The target is a DUF6879 domain-containing protein.

Target sequence: MEEITNDEFQELLKTFKRSSIHLETRDAYGTEVELPHMAKWAAGEPDDLEWLQDWCTTVRAHVAAGRTIKRARIVSEPLSDYQRWTLTITKPIVEAGEDERFIPRRQVSELCFPGNDYYVFDDERVVFLHYSGAGLNNALTTTTNPATVEMCRKAFEQVWPLAIPLSEYKPE

Starting minibinder: MSRFSVAENSEAFARIYALLKELAKENGLSFKELGRVVYQILEYGVRTEEEFRELFQRFLEKRNQ

All structures and binding changes here come from a prediction model's assessment of each variant, not from measurement.

## Candidate 1: positions 31 and 39

Problem: The model cannot place the starting binder reliably. What happens with glutamine in place of its Phe31 and tryptophan in place of its Tyr39?

Solution: Predicted binding is stronger, and this becomes the parent sequence. Gln31 hydrogen-bonds to the target's Val33 backbone and touches Pro36. Trp39 nestles among target Ala28, Tyr29, Gly30, Leu35, Gly135 and Leu136, hydrogen-bonding to the Ala134 backbone. Either mutation may help anchor helix 2.

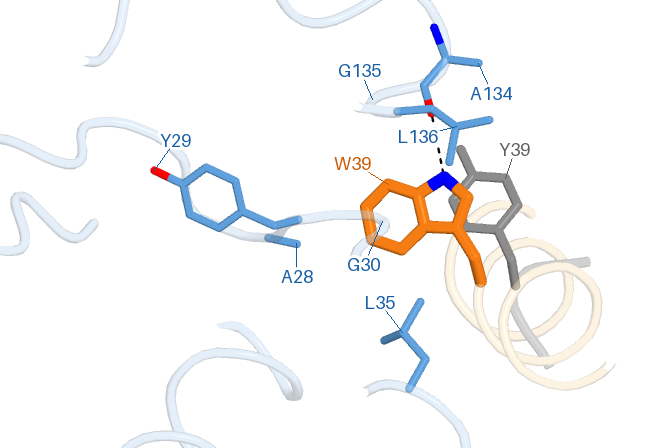
Tryptophan (orange) in place of Tyr39 (gray), with target residues including Tyr29, Leu35 and Ala134 in blue. Throughout, dashed lines are the polar contacts of just the one model drawn; the text goes by what most predictions agree on, which may be fewer bonds.

## Candidate 2: position 43

Problem: Binder Glu43 grazes target Ala134. Does aspartate in place of Glu43 matter?

Solution: The ranking hardly moves, so the parent sequence stays. The shorter acid makes no lasting contact, and binder Ala7 leaves target Trp41, suggesting neither contact contributes much.

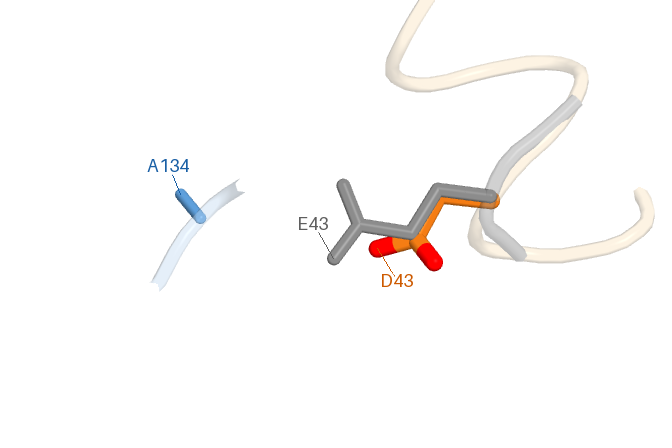
Aspartate in place of Glu43, near target Ala134.

## Candidate 3: position 17

Problem: Tyr17, on the binder's first helix, lies against target Ala39, Lys40, Ala43 and Glu45. How does valine in its place fare?

Solution: It ranks far worse and is dropped. The binder has no reliable placement, probably because valine cannot span the surface the ring covers.

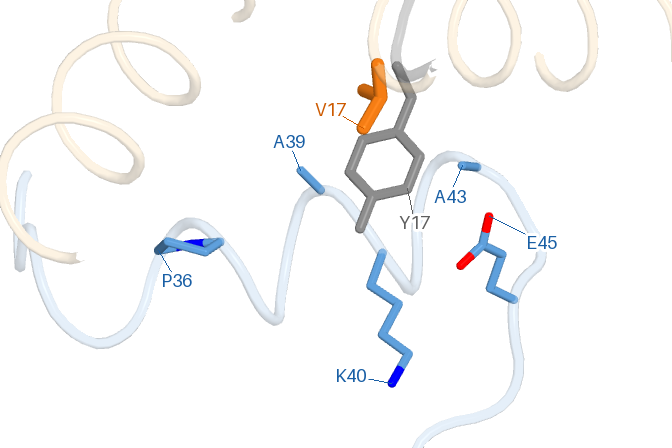
Valine in place of Tyr17, overlaid on the parent pose beside target Ala39, Lys40, Ala43 and Glu45.

## Candidate 4: position 10

Problem: Binder Ser10 only brushes target Ala42, Ala43 and Gly44. What about arginine in its place?

Solution: The mutation is computed to be favorable and is kept. Arg10 rests on target Ala42 and Gly44 and hydrogen-bonds to the backbone of Trp41 and Ala42. Its length likely brings these carbonyls within reach.

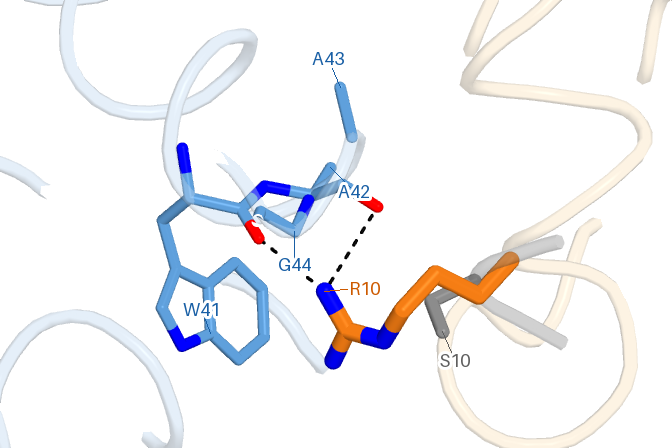
Arginine in place of Ser10, with target Trp41 through Gly44.

## Candidate 5: positions 13 and 35

Problem: Binder Phe13 covers target Ala39, Ala42 and Ala43, while binder Gly35 skims target Glu32, Leu35 and Pro36. What does leucine in place of each do?

Solution: The calculation strongly disfavors the pair, which is discarded. No dependable complex forms: leucine may cover the alanines poorly, crowd the target at position 35, or both.

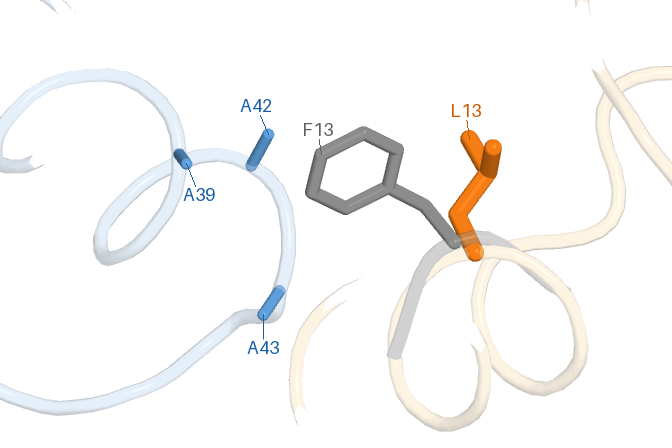
Leucine in place of Phe13, overlaid on the parent pose by target Ala39, Ala42 and Ala43.

## Candidate 6: positions 21 and 42

Problem: Binder Lys21 forms a salt bridge with target Glu45, and binder Leu42 touches target Met38. What follows from aspartate in place of Lys21 and threonine in place of Leu42?

Solution: Predicted binding is far weaker, and neither is kept. The binder's position becomes uncertain. Charge repulsion from Glu45 is a plausible cause, though lost hydrophobic contact could contribute.

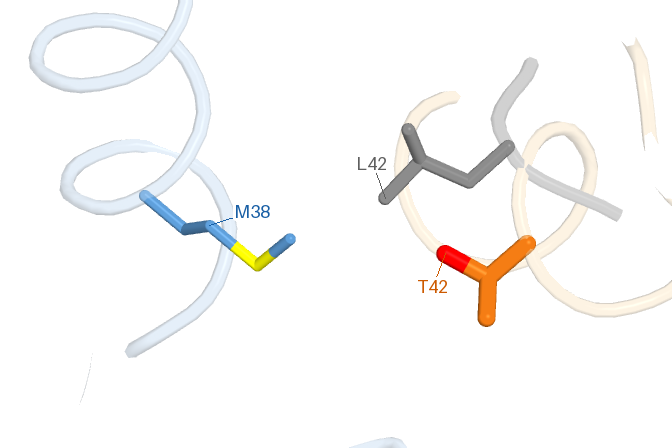
Threonine in place of Leu42, beside target Met38.

## Candidate 7: position 35

Problem: Binder Gly35 sits lightly against target Glu32, Leu35 and Pro36. What if tryptophan takes its place?

Solution: By the model, this candidate is much less likely to bind, so glycine stays. No convincing pose remains, suggesting that helix 2 passes too close to the target here to fit a bulky ring.

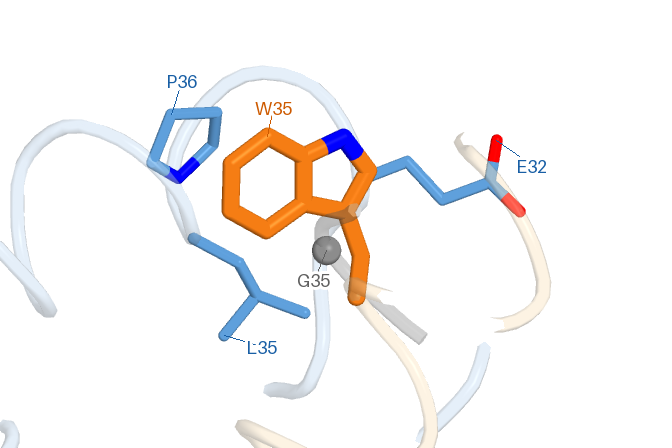
Tryptophan in place of Gly35, with target Glu32, Leu35 and Pro36.

## Candidate 8: positions 13 and 32

Problem: Binder Phe13 covers the target's alanine patch, and binder Lys32 meets target Glu32 and Val33. How about leucine in place of Phe13 and threonine in place of Lys32?

Solution: The pair ranks far worse and is set aside. The model again cannot settle the binder. Two such results cast suspicion on Leu13, but neither isolates it.

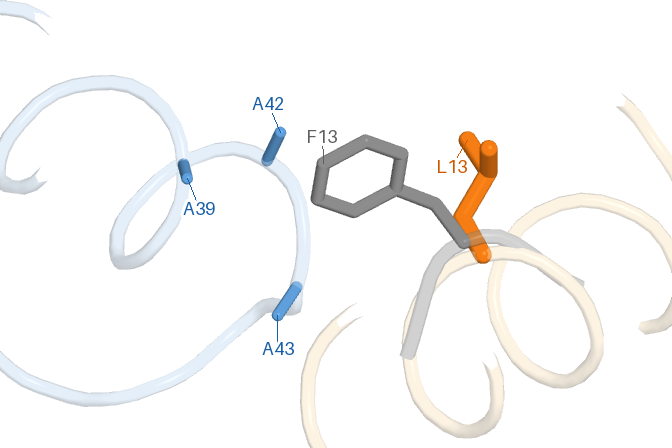
Leucine in place of Phe13, superposed on the parent pose near target Ala39, Ala42 and Ala43.

## Candidate 9: position 34

Problem: Binder Leu34 leans on target Pro36. Does methionine in its place change anything?

Solution: It ranks better and joins the parent sequence. Met34 touches the same proline, so the contacts do not explain the gain; its flexibility may allow a closer fit.

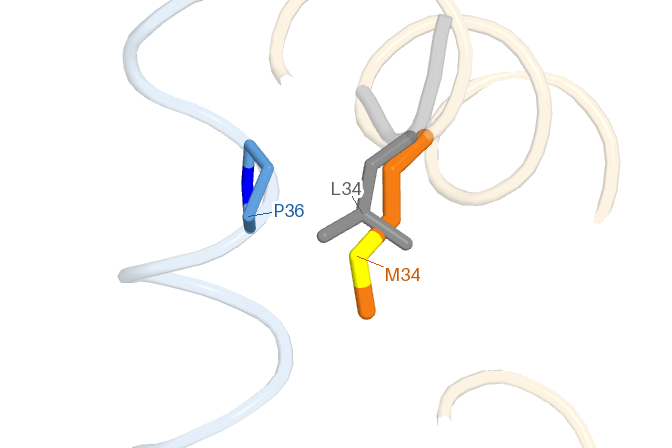
Methionine in place of Leu34, against target Pro36.

## Candidate 10: positions 13 and 43

Problem: Binder Phe13 sits on the target's alanines, while binder Glu43 now lacks a consistent partner. What comes of tryptophan in place of Phe13 and arginine in place of Glu43?

Solution: The calculation favors the pair, and both carry forward. Trp13 lies on target Ala39 and Ala42; Arg43 reaches target Ala134 and hydrogen-bonds to its backbone. The broader ring or the new bond could be responsible.

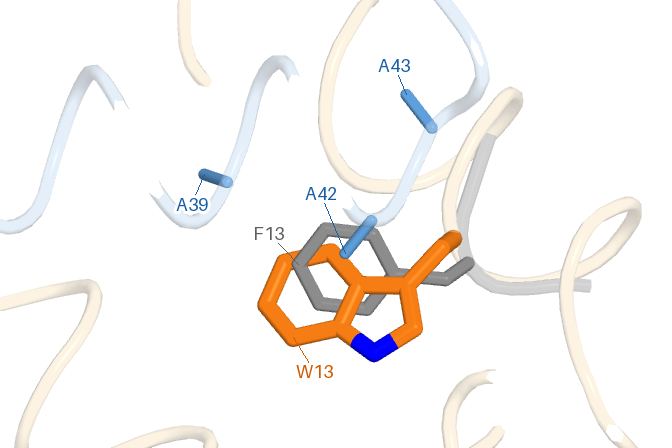
Tryptophan in place of Phe13, over target Ala39, Ala42 and Ala43.

## Candidate 11: positions 7 and 62

Problem: Binder Ala7 grazes target Arg84, and Lys62, on binder helix 3, makes no regular contact. What does glutamate in place of each do?

Solution: Predicted binding strengthens, and both are retained. Neither glutamate holds on to the target, leaving the gain unexplained by contacts.

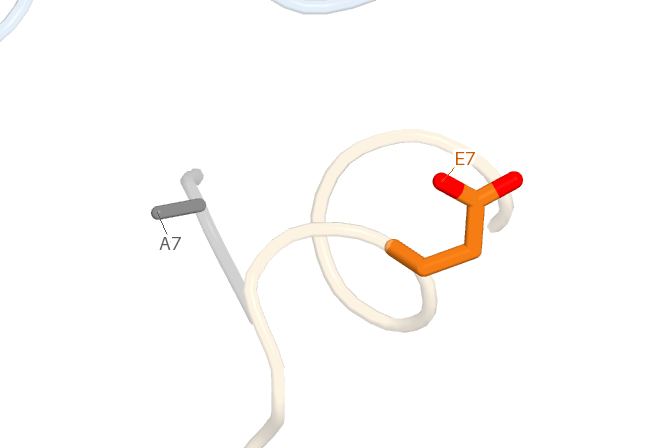
Glutamate in place of Ala7, with the old binder overlaid on the new pose and no target residue nearby.

## Candidate 12: positions 9 and 39

Problem: Binder Asn9 hydrogen-bonds to target Asp81, and binder Trp39 sits between two target loops. What about histidine in place of Asn9 and tyrosine in place of Trp39?

Solution: This is computed to be highly unfavorable and is dropped. Binder His9 and Trp13 lack the bonds to Asp81. Tyr39 keeps the backbone bond but loses target Ala28, Tyr29 and Gly135. New contacts from binder Val6 apparently cannot compensate.

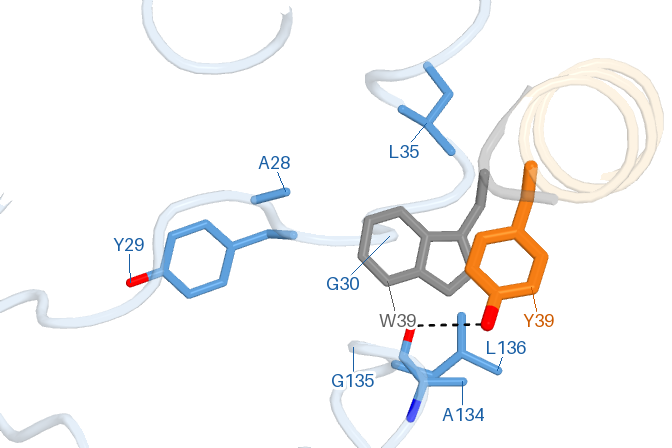
Tyrosine in place of Trp39, among target Ala28, Tyr29, Ala134 and Gly135.

## Candidate 13: positions 9 and 13

Problem: Binder Asn9 and Trp13 both hydrogen-bond to target Asp81, and the ring also covers target Met38, Ala39 and Ala42. How do tyrosine in place of Asn9 and arginine in place of Trp13 fare?

Solution: They rank far worse, leaving the parent sequence intact. Arg13 forms a salt bridge with Asp81, but Tyr9 finds no partner, the binder shifts, and its Tyr17 leaves target Ala39 and Lys40. The lost packing probably outweighs the charge pair.

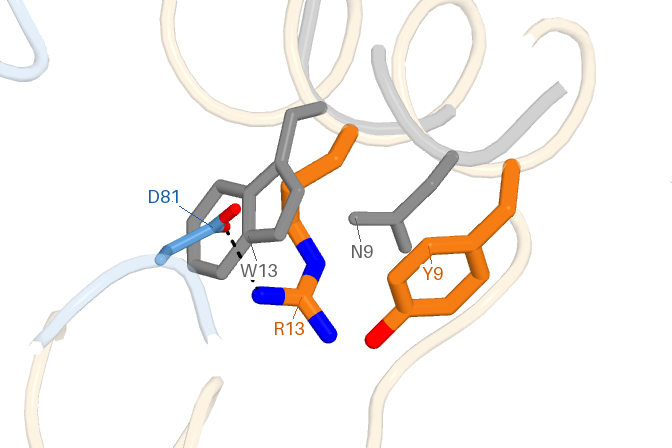
Arginine in place of Trp13 and tyrosine in place of Asn9 near target Asp81, with the old binder overlaid on the new pose.

## Candidate 14: position 10

Problem: Binder Arg10 now rests on target Ala43 and Gly44. What happens with lysine in its place?

Solution: Predicted binding is about the same, and arginine stays. Lysine only skims target Ala42 through Gly44, hinting that close packing here is dispensable.

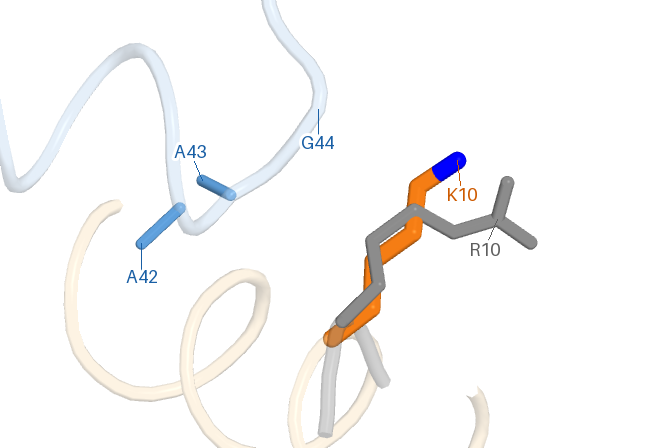
Lysine in place of Arg10, beside target Ala42, Ala43 and Gly44.

## Candidate 15: positions 6, 24, 40 and 49

Problem: None of these binder positions consistently touches the target. What follows from proline in place of Val6, threonine in place of Ala24, and leucine in place of both Gln40 and Glu49?

Solution: The model finds this candidate more likely to bind, and all four are kept. None gains a target partner. Binder Met34 gains contact with target Pro36, while binder Trp13 loses its bond to target Asp81. Any benefit seems indirect, with no clear source.

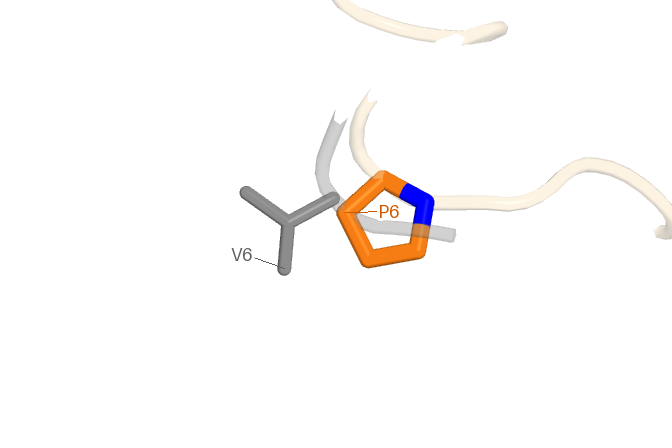
Proline in place of Val6, with no target residue nearby.

## Candidate 16: positions 13 and 39

Problem: Binder Trp13 covers the target's alanines, and binder Trp39 bridges the target's loops. What about phenylalanine in place of Trp13 and tyrosine in place of Trp39?

Solution: Predicted binding is much weaker, so both tryptophans stay. Phe13 keeps the alanine contacts, but Tyr39 retains only target Ala134 and Leu136, and binder Lys32, Arg36 and Arg43 also lose contacts. Position 39 looks the likelier cause.

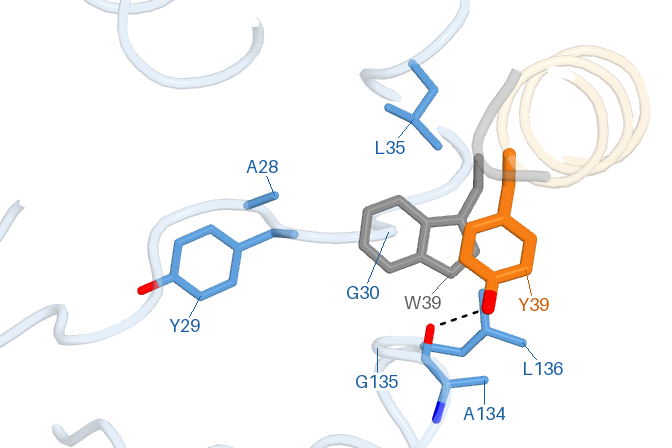
Tyrosine in place of Trp39, with target Tyr29, Leu35, Ala134 and Leu136.

## Candidate 17: positions 17, 34, 35 and 36

Problem: Binder Tyr17, Met34 and Gly35 face the target between Glu32 and Glu45, and binder Arg36 forms a salt bridge with Glu32. What comes of aspartate in place of Tyr17, tyrosine in place of Met34, phenylalanine in place of Gly35 and isoleucine in place of Arg36?

Solution: The set is heavily disfavored by the calculation and discarded. No trustworthy pose emerges, echoing the earlier results of shrinking position 17 and enlarging 35, though any of the four could contribute.

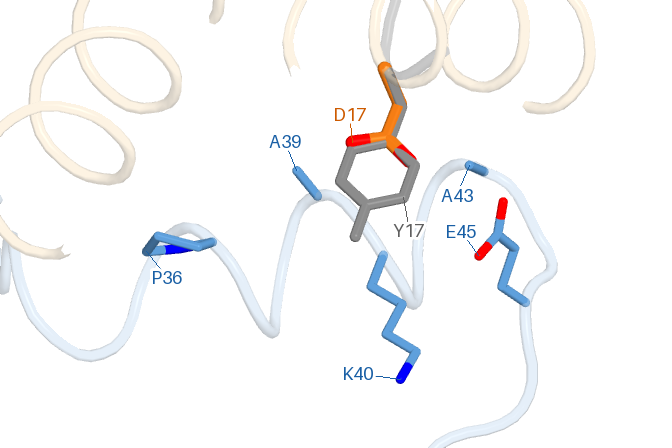
Aspartate in place of Tyr17, overlaid on the parent pose by target Ala39, Lys40, Ala43 and Glu45.

## Candidate 18: positions 42 and 43

Problem: Binder Leu42 touches target Met38, and binder Arg43 bonds to the target's Ala134 backbone. Do methionine in place of Leu42 and glutamate in place of Arg43 matter?

Solution: The ranking is essentially level, and neither is adopted. Met42 still meets Met38, while Glu43 loses the hydrogen bond, which therefore seems optional.

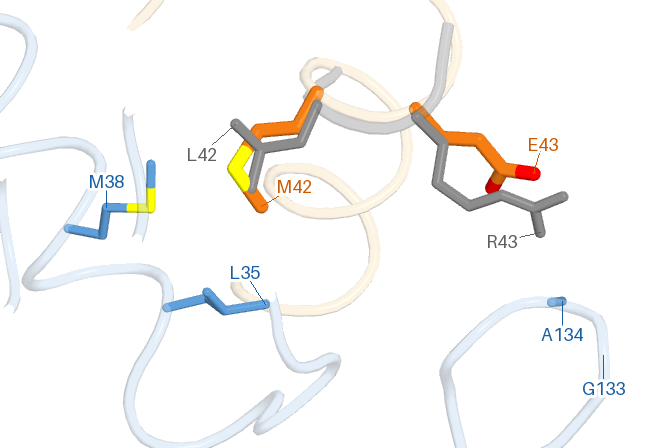
Methionine in place of Leu42 and glutamate in place of Arg43, near target Met38 and Ala134.

## Candidate 19: positions 31 and 42

Problem: Binder Gln31 engages target Val33 and Pro36, and binder Leu42 meets target Met38. How do histidine in place of Gln31 and valine in place of Leu42 fare?

Solution: Predicted binding barely changes, and the parent sequence stands. Although binder Lys32 slips off Val33, His31 preserves the backbone hydrogen bond and Val42 still reaches Met38, which likely explains the tolerance.

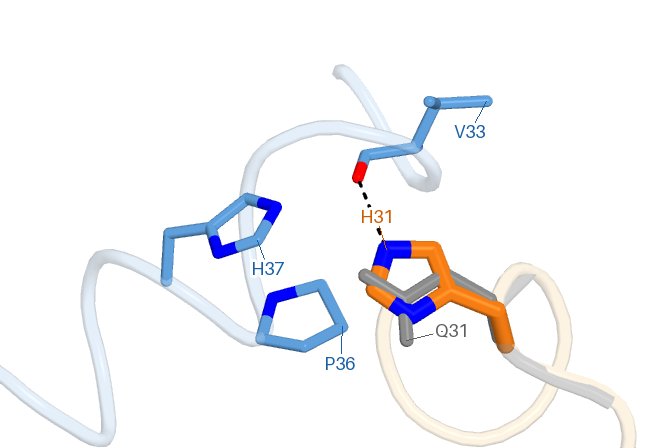
Histidine in place of Gln31, with target Val33, Pro36 and His37.

## What the predictions favor

Candidate 15 is the best overall, ranking far better than the start, with a confidently predicted interface.

Final sequence: MSRFSPEENREAWARIYALLKELTKENGLSQKEMGRVVWLILRYGVRTLEEFRELFQRFLEERNQ

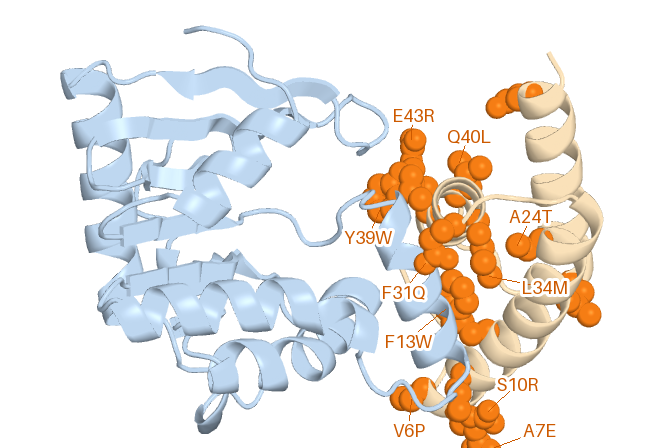
The final complex, with the target pale blue, the binder pale orange and mutated side chains as orange spheres.

The predictions favor large aromatics at three binder positions: Trp39 between the target loops carrying Tyr29 and Ala134, and Trp13 and Tyr17 over the target's alanine-rich helix. Around these, the favored binder has a hydrogen-bond donor at 31, methionine at 34, a hydrophobic residue at 42 and a long, positive side chain at 10. Its Lys21, Arg36 and Arg47 pair with target Glu45, Glu32 and Asp81 respectively, though none is tested alone. Binder position 43 tolerates either charge.

The calculations argue most directly against bulk at binder Gly35 and a small residue in place of Tyr17. Combined mutations also caution against losing the ring at 13, shrinking Trp39 or reversing the charge at 21.